Designing a minibinder against a DJ-1/PfpI domain protein

A phenylalanine on one of the target's helices is the landmark of this site, with leucine-bearing loops, a histidine, a tryptophan and a few acidic side chains nearby. The target is a DJ-1/PfpI domain-containing protein from an Acidobacteriota bacterium, possibly just one domain of it, and the binder has 64 residues. All structures here are computed, and every change in binding is a prediction rather than a laboratory measurement.

Target sequence: MKPIKDKCIAILIEELFDDEEVIEPSDRLRKAGATVVFVGPTAPSDYTGLNGRVVSTDQSAGKIKLAEIDAIVIPGGFAPGKMRMRHAMVDLVRDAVEAGKPVAAICHGPQMLISANAVRDRKITCWPSIAIDIKNAGGLYMDRQVIEDHSIITSRKIDDVEAFSDAIIRALTPSSEK

Starting binder: EEELTDEEIFELFADAFQQAVKEGINMKPAFHEFMDEMAKMKNPEERVEFFEKFAERIKAARKA

Backbone model:
């Protein structure tokens, strides 16, 4: 069964991403039927993860149209710290949240939600060492495997990737098929 | 008087990580150590000092 066969999901890419947090959700979402596009500051461009995996971007954040994507996934690693200094990347995240589209962030990925001004009064989990940053930005930090609050989906670490991916799939599955 | 901003220090540190990865080093453990240690720092000055020392440690390890 391919519950999300008509969905296009943007996975955000920057240098020094967590290799597994890009590849594992990508594989799981594609298996569920989605088209996955890699979106970075520039495209086509190669970005290299913390363990050497190379991922080429399909589109740049400045050129991709929000109407073309149904959800955003923000992997962790060092990448969110670099990504949050890219106006086009932050704008894409902010715009998706404001449009009510699923935005899923794992590990350090929630740093992008902070930069997009999307965490105030939202239930958020993350890699524990950035929990204080969530709290300082007005978010409601909780230590959970996965949290959904409105359209925002968050998880803590790669161990949570199955629950993380399942939540994204559920958020994109048409109500008539749940 | 010529203090680097947090962003500039972060960029220097990211460059050191990226170079180590290009040399074939799995930097995921070092990244986790770095972030966990940063969370223990109490003020901006400690973070800047830690950034600089950690970046030098990475550079030294690459030369060994």
């Amino acid at each position: 069964m391919k519950p999300i066969k008509d969905k296009c999901i943007a996975i955000l890419i920057e240098e020094l991403f967590d290799d597994e947090e890009v590849i594992e959700p990508s594989d799981r979402l594609r298996k569920a039927g989605a088209t996955v596009v890699f979106v970075g500051p520039t495209a086509p461009s190669d970005y290299t993860g913390l363990n050497g995996r190379v991922v080429s971007t399909d589109q740049s954040a400045g050129k991709i149209k929000l109407a073309e994507i149904d959800a955003i996934v923000i992997p962790g690693g060092f990448a969110p710290g670099k990504m949050r200094m890219r106006h086009a990347m932050v704008d894409l995240v902010r715009d998706a949240v404001e449009a009510g589209k699923p935005v899923a962030a794992i590990c350090h990925g929630p740093q992008m939600l902070i930069s997009a001004n999307a965490v105030r009064d939202r239930k958020i989990t993350c890699w524990p060492s950035i929990a204080i940053d969530i709290k300082n930005a007005g978010g409601l930090y909780m230590d959970r495997q996965v949290i959904e609050d409105h359209s925002i989906i968050t998880s803590r670490k790669i161990d949570d990737v199955e629950a993380f991916s399942d939540a994204i799939i559920r958020a994109l599955t048409p109500s008539s098929e749940k | 008087e010529e203090e680097l901003t947090d962003e500039e220090i972060f960029e220097l540190f990211a460059d050191a990580f990226q170079q180590a990865v290009k040399e074939g080093i799995n930097m995921k453990p070092a990244f986790h150590e770095f972030m966990d240690e940063m969370a223990k720092m109490k003020n901006p000055e400690e973070r800047v000092e830690f950034f600089e020392k950690f970046a030098e440690r990475i550079k030294a390890a690459r030369k060994a």

The landmark is target F78. The binder's first helix lies across it with F10, F13, A14 and F17, and the second helix reaches it with F31 before running on toward target H108 and W127. Between the helices, binder M27 makes a backbone-to-backbone hydrogen bond with target L50, and binder K28 forms salt bridges with target D18 and E20. Each mutant carries one substitution in the binder and is compared with the incumbent, the best design so far.

F31Y, in the second helix, is predicted to impair binding. The phenylalanine sits among target L50, G77, F78 and H108. Tyrosine keeps these neighbours and adds hydrogen bonds to H108 and the G77 backbone. Presumably those bonds do not repay the cost of stripping water from a hydroxyl and fitting it into this space.

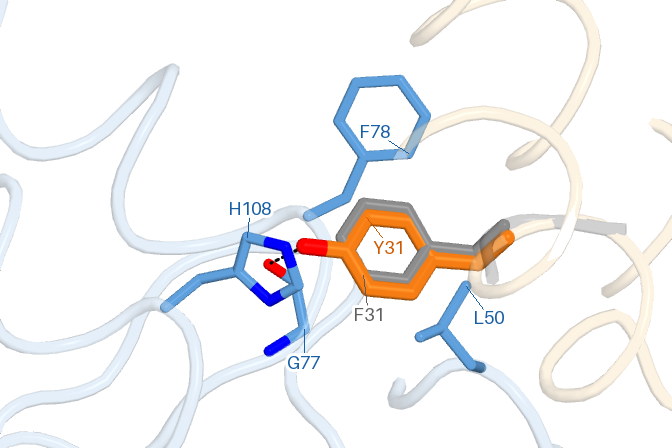
F31Y beside target L50, G77, F78 and H108, with the old side chain in gray, the new one in orange and target residues in blue. Only one of the repeated predictions is pictured each time, with dashes for its possible hydrogen bonds; the discussion ignores those that don't recur across predictions.

H32L, one position along, makes no real difference to predicted binding. Leucine rests against target W127 just as histidine does, so a greasier side chain alone seems to buy nothing. Elsewhere, the salt bridge from binder E11 to target K82 disappears without evident cost. The starting design remains the incumbent.

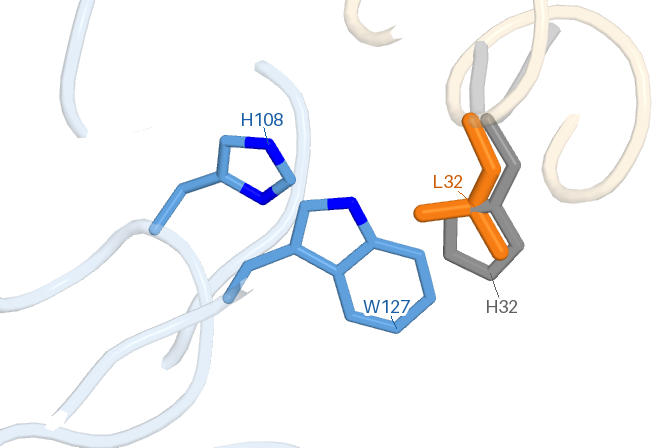
H32L with target H108 and W127.

M35H comes out behind in the prediction. This second-helix methionine lies against target H108, and histidine keeps the contact while adding a hydrogen bond to it. A flexible, nonpolar chain may simply fit here more comfortably than a rigid, polar ring.

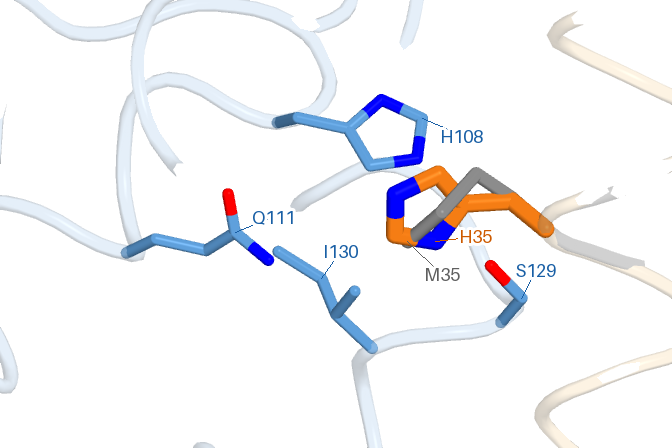
M35H with target H108, Q111, S129 and I130.

F17Y, in the first helix, is expected to hurt binding badly. F17 nestles against target L16, L50 and F78, a thoroughly hydrophobic patch. The mutant cannot be placed on the target with any confidence, so there are no new contacts to read. My inference is that the patch offers neither room nor a partner for the hydroxyl.

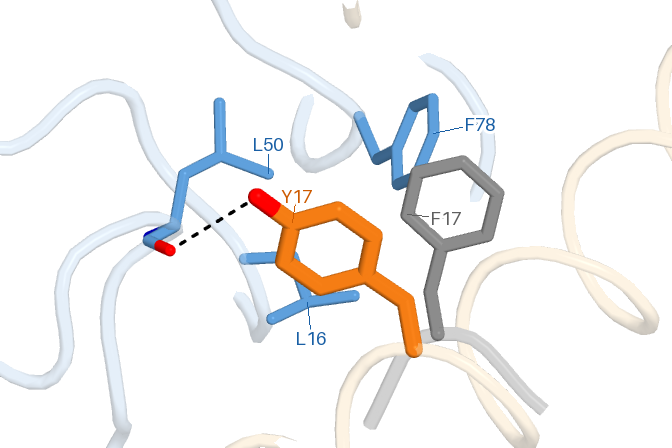
F17Y with target L16, L50 and F78.

With E7W, predicted binding is essentially unchanged. The glutamate, near the start of the first helix, touches target M85. Tryptophan covers both M85 and K82, while binder E11 loses its salt bridge to K82. The extra bulk brings no net gain, perhaps because it lies at the edge of the interface.

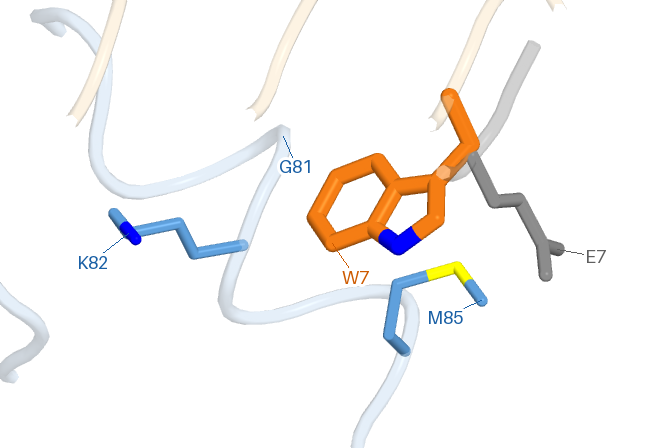
E7W with target G81, K82 and M85.

F13M is predicted to strengthen binding by a wide margin. Both the old ring and the new methionine contact target F78, and the E11 salt bridge to target K82 drops out again, so the contacts do not explain the gain. Possibly the slimmer, more pliable chain lets the first helix settle better around F78. This mutant becomes the incumbent, and M13 is carried forward.

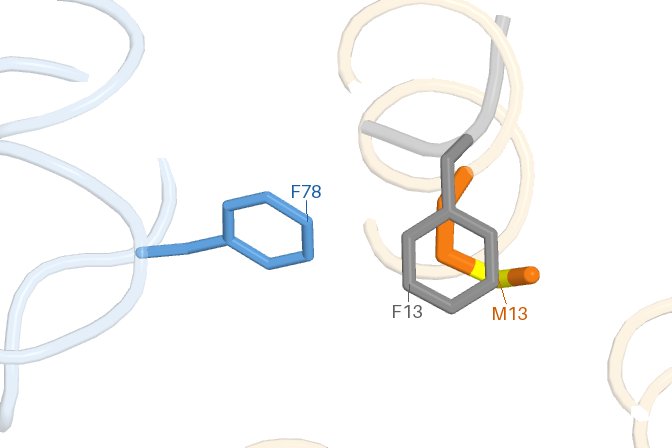
F13M with target F78.

Q18L comes out about level with the new incumbent in the prediction. This first-helix glutamine hydrogen-bonds to target E15 in the starting design, but in the incumbent it merely leans on E15 and L16. Leucine does the same, which suggests that the amide is dispensable. Q18 stays.

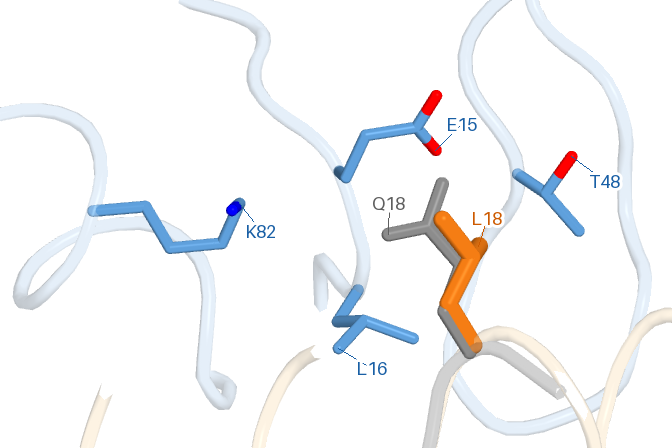
Q18L with target E15, L16, T48 and K82.

The prediction has V21A weakening binding. Valine, late in the first helix, sits against target L50, and alanine still reaches it. The surroundings shift, however: binder M13 loses target F78 and binder F17 loses L50, while binder K22 picks up target T48 and binder M27 packs against L50. The valine's bulk probably helps hold the helix where its other hydrophobic side chains can engage.

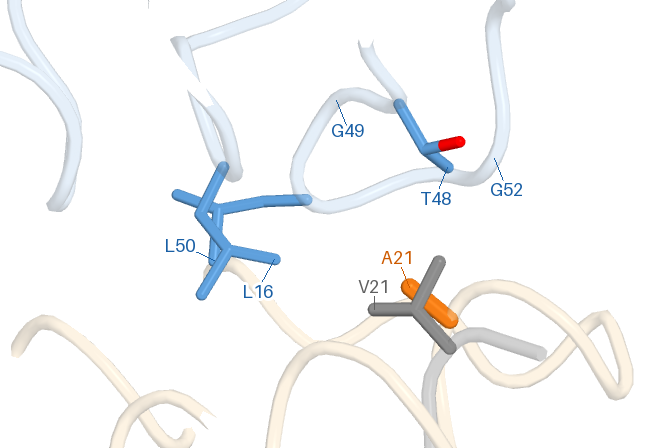
V21A with target L16, T48, G49, L50 and G52.

H32F is predicted to improve binding. Where histidine touches only target W127, phenylalanine also reaches C107 and H108. Leucine at this position likewise touched only W127 and gained nothing, so the likely advantage is the shape and reach of a flat, nonpolar ring. F32 joins M13 in the incumbent.

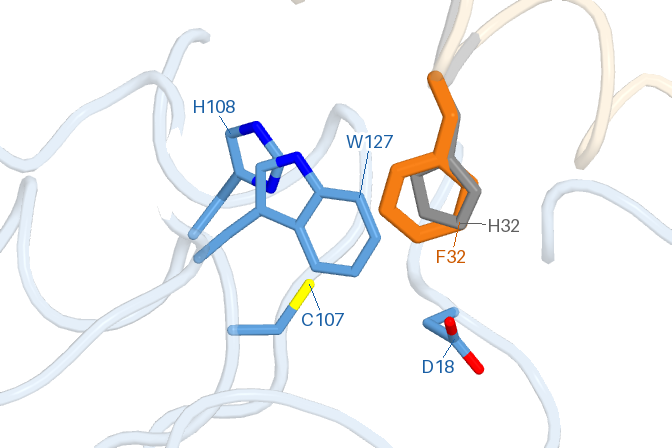
H32F with target D18, C107, H108 and W127.

E7A is expected neither to help nor to hurt. Alanine gives up the contact with target M85 and finds no lasting replacement, and nearby binder F10 loses its hold on target F78, G81 and K82. That all this costs so little suggests this end of the first helix bears little load. E7 is retained.

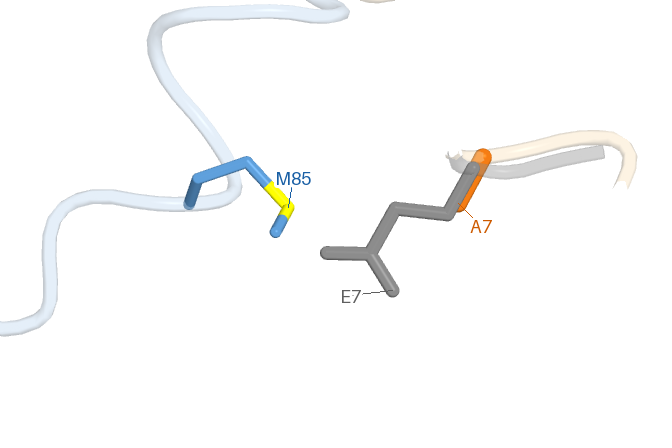
E7A with target M85.

For F17V, the prediction is weaker binding. Valine still meets target L16 and F78 but falls short of L50. Binder A14 also loses F78, and a regained hydrogen bond from binder Q18 to target E15 does not make up the difference. Taken with the tyrosine result, this suggests a patch that needs filling with something large and wholly nonpolar.

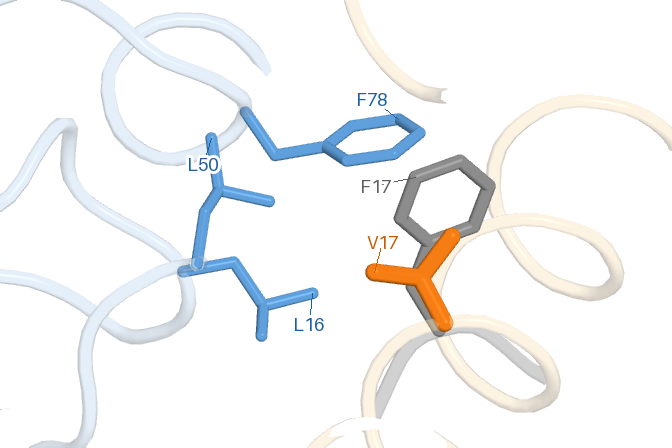
F17V with target L16, L50 and F78.

F10Y leaves predicted binding about where it was. The phenylalanine lies along target F78, G81 and K82, whereas tyrosine only grazes F78. As with E7A, this position can apparently loosen its grip without much penalty, in contrast to the same hydroxyl added at 17 or 31. The incumbent stands.

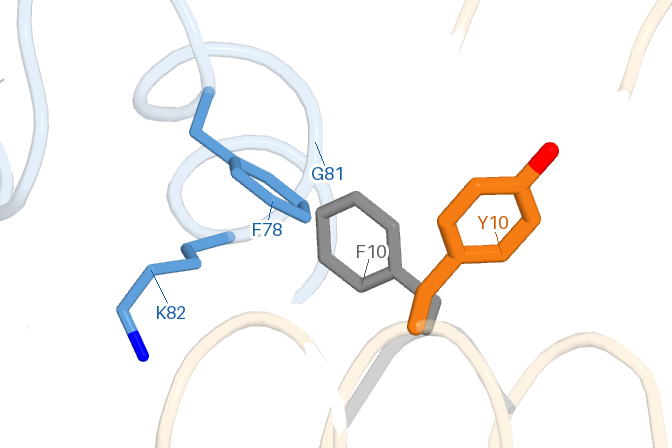
F10Y with target F78, G81 and K82.

E7Q also comes out even in the prediction. Glutamine removes the negative charge and keeps the contact with target M85. With tryptophan and alanine equally neutral, neither size nor charge seems to matter much here, and the substitution is not adopted.

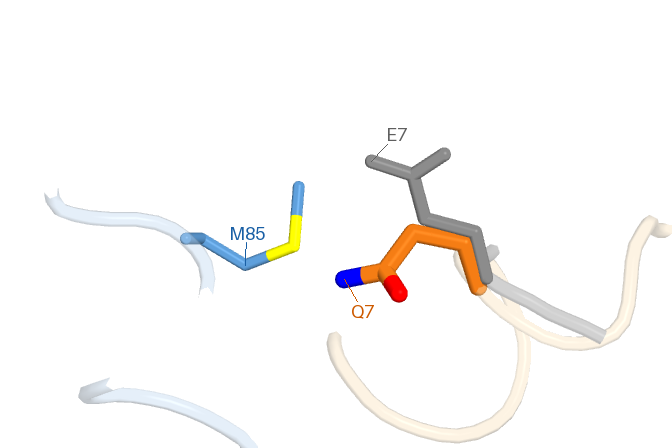
E7Q with target M85.

F32W is predicted to impair binding severely. Tryptophan keeps target W127 but loses C107 and H108. Binder K28 shifts as well, no longer packing against target D18 and touching L50 and N51 instead. The double ring is probably too large for the space phenylalanine occupies. Since histidine and leucine also touch only W127, the size of the loss may owe something to this disturbance of the surroundings.

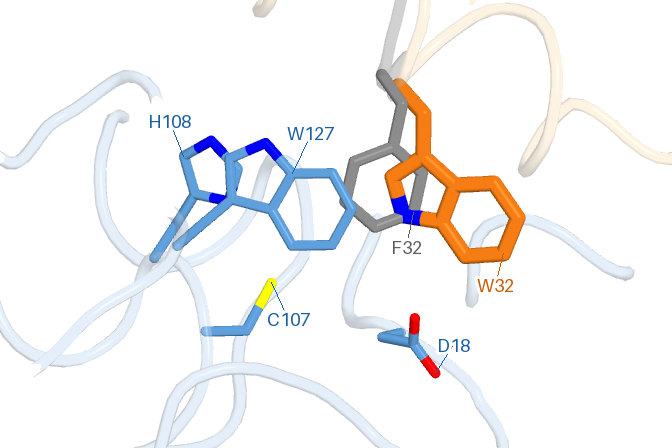
F32W with target D18, C107, H108 and W127.

A14V has no appreciable effect on predicted binding. In the incumbent, this first-helix alanine touches only target F78. Valine extends to L16 and K82 as well, but binder Q18 loses contact with target E15. There seems to be room for a branched side chain without any reward for it, and A14 remains.

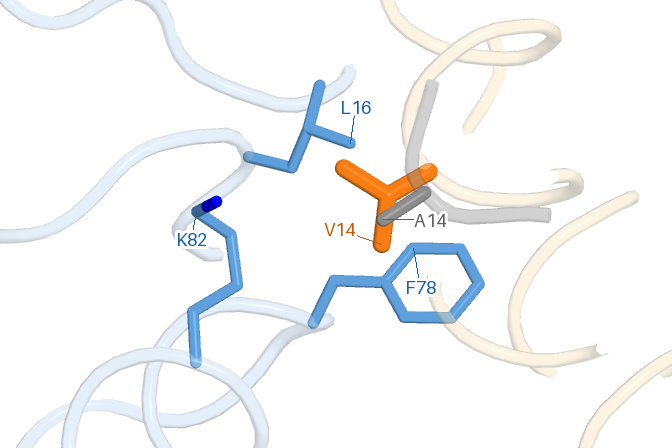
A14V with target L16, F78 and K82.

The best design overall is the starting sequence with F13M and H32F. It comes out far ahead of the start in the prediction, and its interface is modelled with confidence.

Final binder: EEELTDEEIFELMADAFQQAVKEGINMKPAFFEFMDEMAKMKNPEERVEFFEKFAERIKAARKA

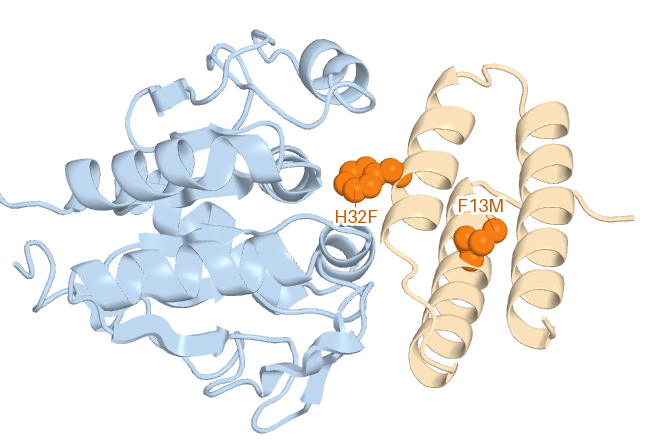
The final complex, with the target in pale blue, the binder in pale orange and the side chains that differ from the start as orange spheres.

What the predictions favor against this target is well-fitted nonpolar packing. On the first helix, that means phenylalanine at 17 against target L16, L50 and F78, valine rather than alanine at 21 against L50, and methionine rather than phenylalanine at 13 beside F78. On the second, it means phenylalanine at 31 between target L50, F78 and H108, phenylalanine at 32 spanning C107, H108 and W127, and methionine rather than histidine at 35.

Around this core, the final model keeps the backbone hydrogen bond from binder M27 to target L50, the salt bridges from binder K28 to target D18 and E20, and hydrogen bonds from binder D36 to target W127 and S129. None of these binder residues was substituted, so their worth is untested. Binder positions 7, 10, 14 and 18 tolerate the alternatives tried. The predictions argue against a hydroxyl on the ring at 17 or 31, smaller side chains at 17 or 21, and tryptophan at 32, and they give no reason to trade a nonpolar fit for a new hydrogen bond to target H108.